The binder covered a largely β-stranded surface of YabP, a sporulation protein from Eubacteriales. Hydrophobic side chains lay there beside an exposed strand edge and a rim of charged residues. The binder, 89 residues long, met this surface mainly with its fourth helix and the loop leading into its third.

Target sequence: MEEKIKQRRSHRLNMEDRKRLEMTGISDVISFDLNKILLETDYGVITVKGDNLHVNRLSVEKGELDIDGSIQSLEYSEVSSFGKKGESFFSRLMR

Starting binder: PSPAEEMARELAAEAAKFGVRPDEEELTPVLRGFLEAEEIEMEDFTAFARRLVSGIEDPELRERAVRALEEFHVKALFRYARRAREARQ

Predicted starting complex, target first:
């Protein structure tokens, strides 16, 4: 019935020295390891790549998540591109 | 079962991949605390995870286990915290 895209959660990023990333508007954590973190927002999936990446703090209620480490890149991808089609986008990201 | 109990079962299953078999009844109250907290400092969970896997002698395997439990915990918090809030209403 309801299409929730109209009520998108505000999403902000603050990065300091490519070593700390503070984020709001995070609706899910798809996966993370020391080199890659995948996060869901109402504006797409964020892929954060780097080295020694760790989640430092999180608040599920507020949708907040802080990461530290050595940050190499941030990339957004549209959620519709990896619906529920098995080996698609997620398979490529995990490699 | 409650969200904390389900999370404890899943955490125990994750730990079992590394040969660790924690008691789900002992995990449940700790995980309930994390689910009910407004904010989580990950170091608090990391300390708990290190105790769970302290019996692993290989330091590289022990660290891989800690990181796996951290990934599980973050993902599970988003899933189960939403369900725990909904269940209280």
């Amino acid at each position: 019935m309801e299409e929730k895209i109209k009520q998108r959660r505000s999403h902000r990023l603050n990065m300091e020295d490519r070593k700390r990333l503070e984020m709001t508007g995070i609706s899910d954590v798809i996966s993370f390891d020391l080199n890659k973190i995948l996060l869901e927002t109402d504006y797409g999936v964020i892929t954060v790549k780097g080295d020694n990446l760790h989640v430092n703090r999180l608040s599920v209620e507020k949708g907040e998540l802080d990461i530290d480490g050595s940050i190499q890149s941030l990339e957004y991808s549209e959620v519709s591109s990896f619906g529920k089609k098995g080996e698609s986008f997620f398979s490529r990201l995990m490699r | 079962p409650s969200p904390a109990e389900e999370m404890a079962r899943e955490l125990a299953a994750e730990a079992a991949k590394f040969g660790v078999r924690p008691d789900e009844e002992e995990l449940t109250p700790v995980l309930r605390g994390f689910l009910e907290a407004e904010e989580i400092e990950m170091e608090d969970f990391t300390a708990f995870a290190r105790r769970l896997v302290s019996g692993i002698e290989d330091p590289e395997l022990r660290e891989r286990a800690v990181r796996a439990l951290e990934e599980f915990h973050v993902k599970a918090l988003f899933r189960y915290a939403r369900r725990a809030r909904e269940a209280r209403q």

All structures and outcomes were computed, and none was tested by experiment. Each trial mutated the best design so far, and its mutations were carried forward only where stated.

## Trial 1: E70D+F78Q

Put simply, E70D+F78Q was predicted to make the binder stick far less tightly. In helix 4, E70 had only grazed target F32 and H54, whereas F78 had lain against target I26, S27, D28, V29, L58 and V60. The variant could not be placed reliably. Replacing a well-surrounded aromatic ring with a polar amide was the likelier cause, though neither mutation was tried alone.

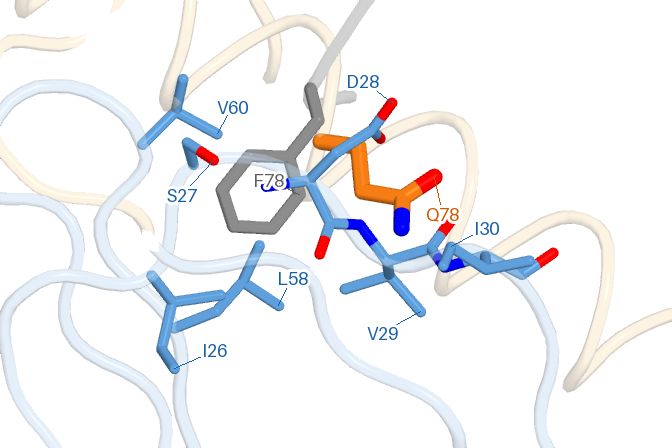
F78Q, laid onto the earlier pose near target I26, V29, L58 and V60, with the old side chain gray, the new one orange and target residues blue. Throughout, dashed lines are the polar contacts of just the one model drawn; a bond that most other predictions lack is treated as absent in the text.

## Trial 2: E71Y

With E71Y, predicted binding went down. The helix 4 glutamate had rested on target F32 and hydrogen-bonded to its backbone. Tyrosine reached further, to target D33 and L34, but lost that bond, suggesting that extra contact could not replace a suitable polar group.

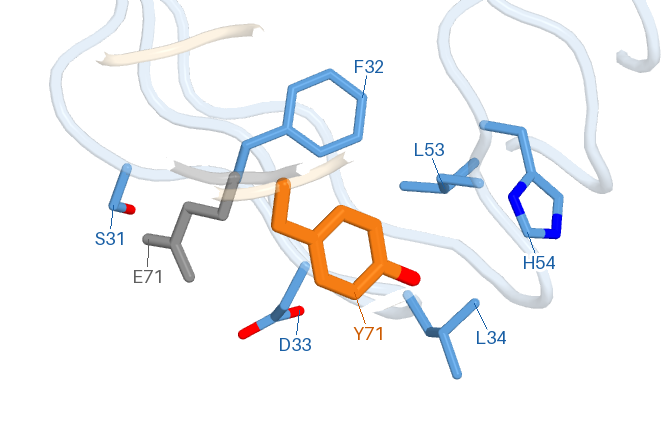
E71Y beside target F32, D33 and L34.

## Trial 3: R67Q+L77M

The predicted outcome of R67Q+L77M was a gain of affinity, and both helix 4 mutations were kept. R67 had scarcely reached target L34; glutamine settled against it and hydrogen-bonded to target H54. Flexible methionine retained leucine's contact with target L58 and added V60. Either improved fit could have supplied the gain.

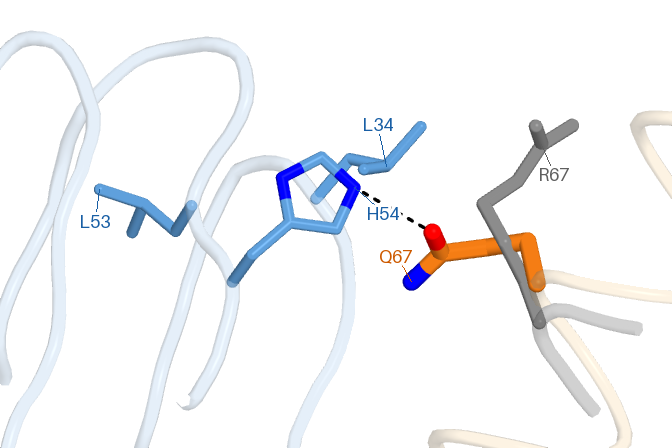
R67Q beside target L34, L53 and H54.

## Trial 4: A15F+A84L

When introduced, A15F+A84L impaired modelled binding. Neither position, in helices 1 and 4 respectively, touched the target steadily before or after. Binder R85 lost a salt bridge to target E61, hinting at an indirect effect that the mutated residues' own contacts did not explain.

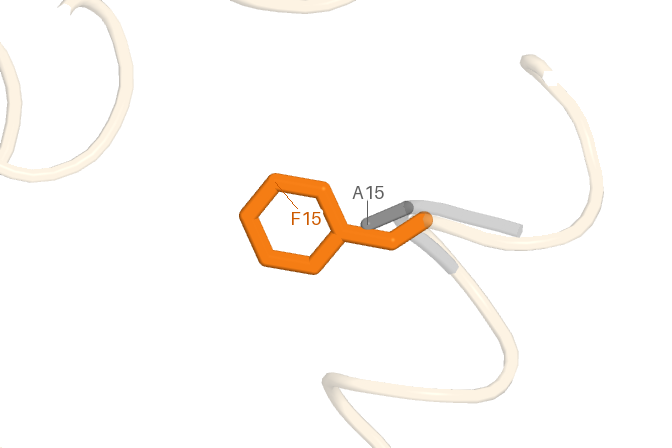
A15F, with no target residue close enough to be drawn.

## Trial 5: E41R+A81F

E41R+A81F disfavored binding in the prediction. Loop position 41 remained marginal, while phenylalanine in helix 4 extended alanine's contact with target V60 to E61. Binder R82 gained a salt bridge to target D28, but binder E39 lost one to target K62, and binder R85 approached the like-charged target R9. The bulkier ring may have shifted the binder, or the added positive charge may have suited this basic region poorly.

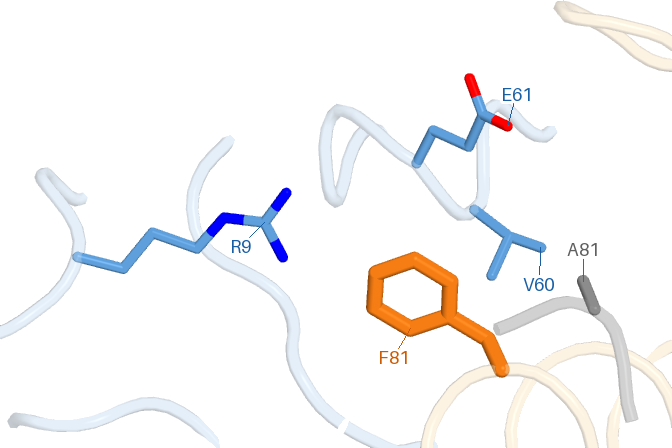
A81F near target R9, V60 and E61, with the old binder laid onto the new pose.

## Trial 6: E38I

E38I left the binder expected to stick about as before. Isoleucine removed a negative charge near target E61 and preserved the loop's backbone hydrogen bond to target S59. The main chain seemed to matter more here than the side chain.

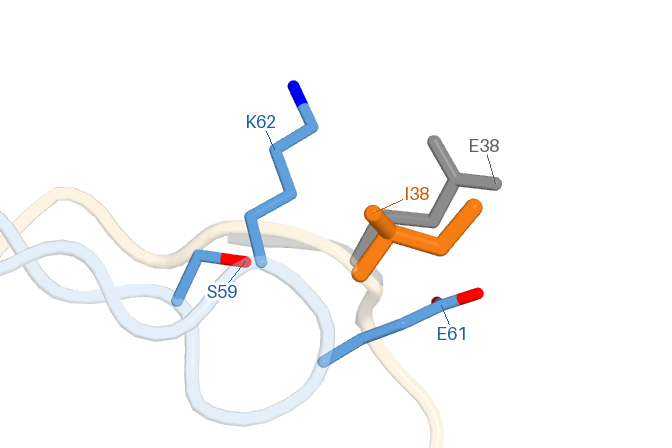
E38I near target S59, E61 and K62.

## Trial 7: E39Y

With E39Y, computed binding stayed roughly level. The loop glutamate had formed salt bridges with target R57 and K62. Tyrosine gave these up but lay along target R57, S59, K62 and E64, hydrogen-bonding to the last, while binder E38 paired with target K62. The exchanges may have balanced.

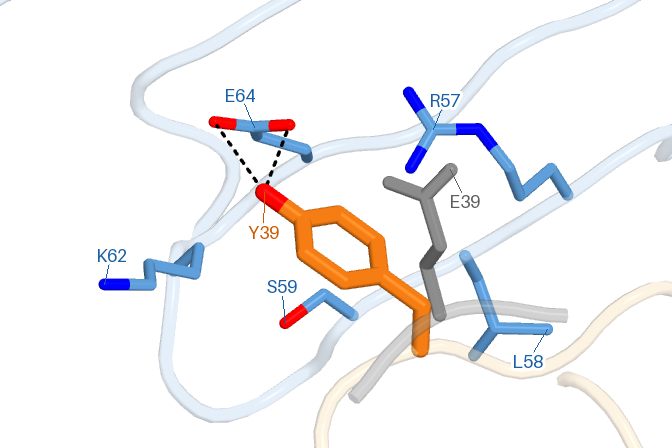
E39Y among target R57, S59, K62 and E64.

## Trial 8: E38N+R85Y

For E38N+R85Y, the prediction was a loss of affinity. Asparagine kept the backbone bond to target S59. Late in helix 4, however, tyrosine abandoned arginine's packing and salt bridge with target E61, and binder R82 lost its hydrogen bond to the backbone of target S27. Since position 38 had tolerated isoleucine, R85Y was the stronger suspect.

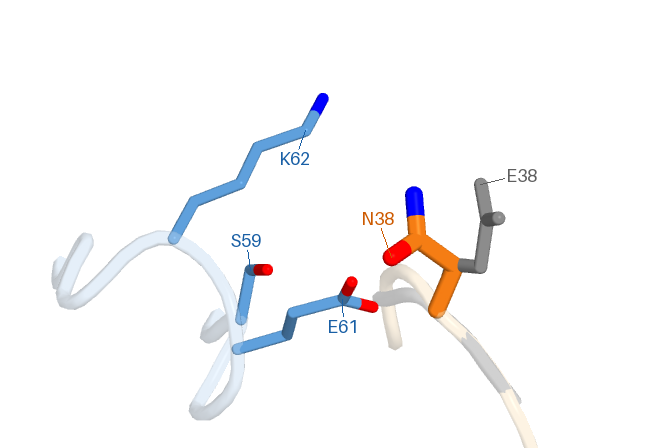
E38N near target S59, E61 and K62.

## Trial 9: E71L

Introducing E71L weakened predicted binding. Glutamate had by now been touching target F32 and D33; leucine kept only F32, and binder Q67 slipped off target L34. Together with the tyrosine result, this suggested a preference for a flexible, polar side chain.

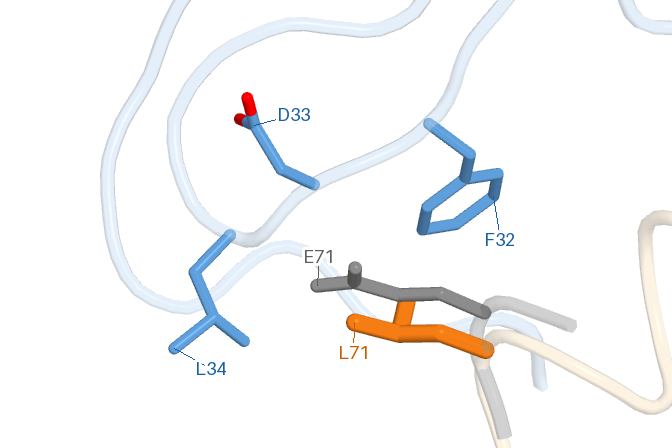
E71L beside target F32, D33 and L34.

## Trial 10: E39A+E41D

E39A+E41D had an essentially neutral influence on modelled binding. Alanine surrendered the salt bridges to target R57 and K62, and aspartate, like the glutamate before it, only brushed target N56. Those bridges apparently contributed little, perhaps because water competes well for exposed charges.

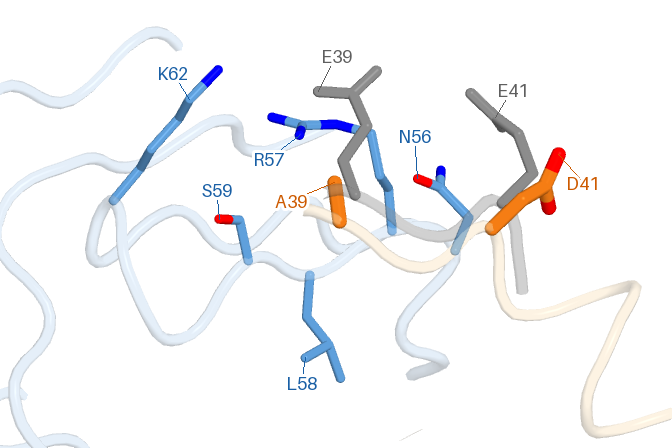
E39A+E41D along target N56, R57, S59 and K62.

## Trial 11: Q67K+A81H

Q67K+A81H was predicted to loosen the binder's hold. Lysine preserved glutamine's contacts with target L34 and H54, and histidine, like alanine, touched target V60. Binder R85 no longer lay against target E61. The contacts gave no clear explanation, although both rings tried at position 81 had now accompanied a decline.

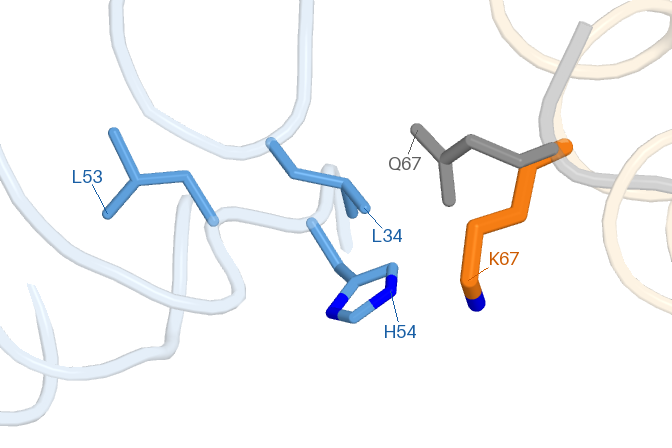
Q67K beside target L34, L53 and H54.

## Trial 12: E39L+F78Y

With E39L+F78Y, expected binding fell. Leucine touched target R57 but made no salt bridges. Tyrosine kept phenylalanine's neighbors, while binder R82 lost its bond to the backbone of target S27. Because position 39 had tolerated other uncharged residues, the new hydroxyl in a largely hydrophobic site was the more plausible burden.

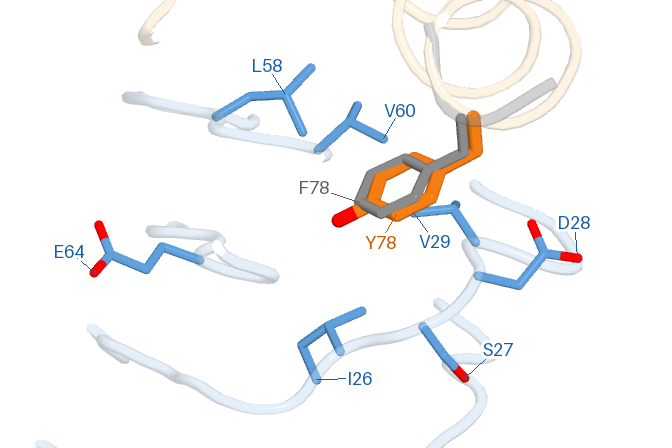
F78Y among target I26, S27, D28, V29 and V60.

## Trial 13: V74F+F78I

The prediction for V74F+F78I was a large loss of affinity. V74 had fitted against target V29, F32 and V55, one helical turn from F78, and the variant yielded no dependable binding geometry. Both replacements were hydrophobic, so shape probably mattered: phenylalanine may have crowded one site, or isoleucine underfilled the other.

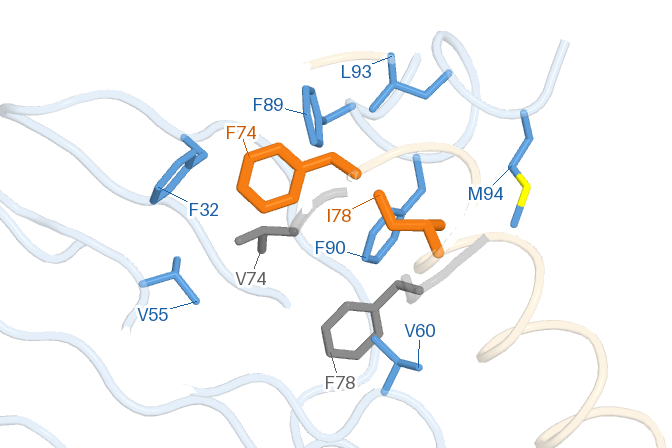
V74F+F78I shown with target F32, V55, V60, F89, F90, L93 and M94.

## Trial 14: E38I+E39K

When introduced together, E38I+E39K severely impaired computed binding. The backbone bond to target S59 survived, but lysine put a positive charge beside target R57 and K62, the glutamate's former partners. Binder R82 also lost its bond to target S27. As E38I alone had been neutral, repulsion from K39 was the likely cause.

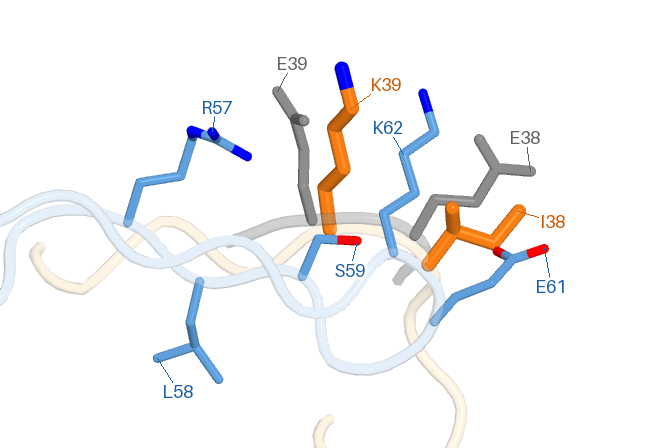
E38I+E39K near target R57, S59, E61 and K62.

## Trial 15: E41H

E41H favored binding in the model and was carried forward. Glutamate had hardly reached target N56 and R57, whereas histidine packed against R57. A flat, mostly uncharged ring can lie along an arginine, which may explain the gain even as binder E39 lost its bridge to target K62.

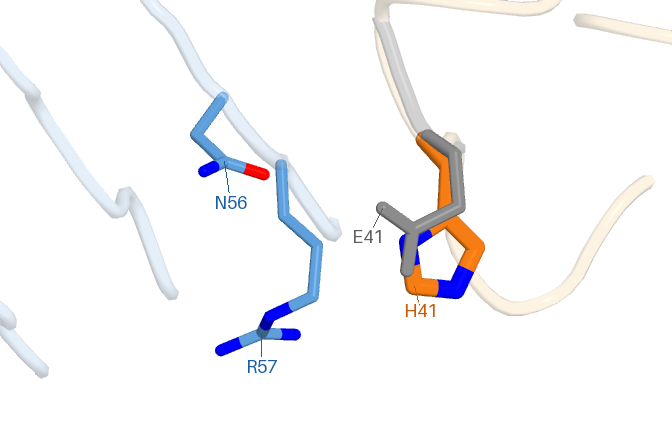
E41H beside target N56 and R57.

## Trial 16: H73F+A84R

H73F+A84R was predicted to make the binder stick more tightly, and both mutations were kept. Neither helix 4 position had made steady contact. Phenylalanine now grazed target L58, and arginine formed a salt bridge with target E61. Binder F78 gained target L58 and L65 while leaving S27. The new charge pair, the adjusted packing or both could have been responsible.

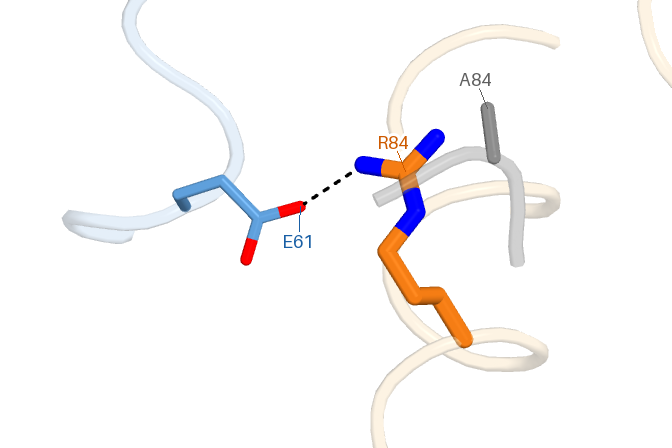
A84R beside target E61, with the old binder laid onto the new pose.

## What the predictions favored

The best design overall carried E41H+R67Q+H73F+L77M+A84R. Its interface was modelled with confidence, and its predicted binding far exceeded that of the starting binder.

Final binder: PSPAEEMARELAAEAAKFGVRPDEEELTPVLRGFLEAEEIHMEDFTAFARRLVSGIEDPELRERAVQALEEFFVKAMFRYARRRREARQ

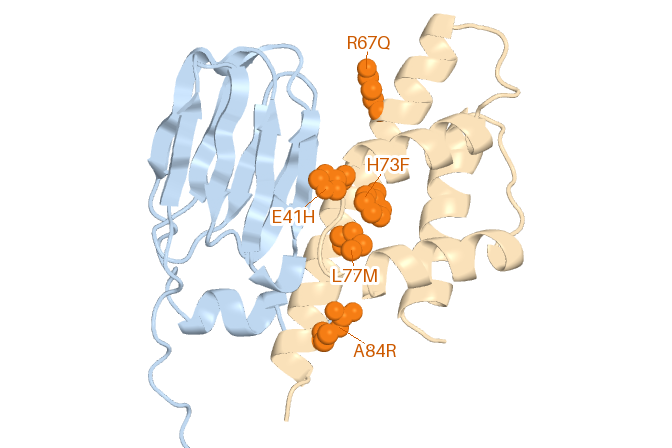
The final complex, with the target pale blue, the binder pale orange and the side chains that differ from the start as orange spheres.

The predictions favored a closely fitted hydrophobic face on helix 4. Binder F78 lay at its center, against target I26, V29, L58, V60 and L65, supported by compact V74, flexible M77 and small A81. Every variant that replaced F78 or enlarged position 74 or 81 fared worse, though each carried two mutations.

Binder residues 38, 40 and 42 held the target's strand edge through backbone hydrogen bonds to S59, L58 and N56, with hydrophobic I40 and M42 adding packing. Between them, histidine was favored at 41, against target R57. Position 39 accepted glutamate, tyrosine or alanine, but a positive charge there appeared the clearest thing to avoid.

At the rim, the models favored polar Q67 and E71 beside target L34 and F32, and arginines at binder positions 82 and 84 facing target D28, E40 and E61. Added bulk alone was a poor guide: the favored side chains matched their target neighbors in shape and charge.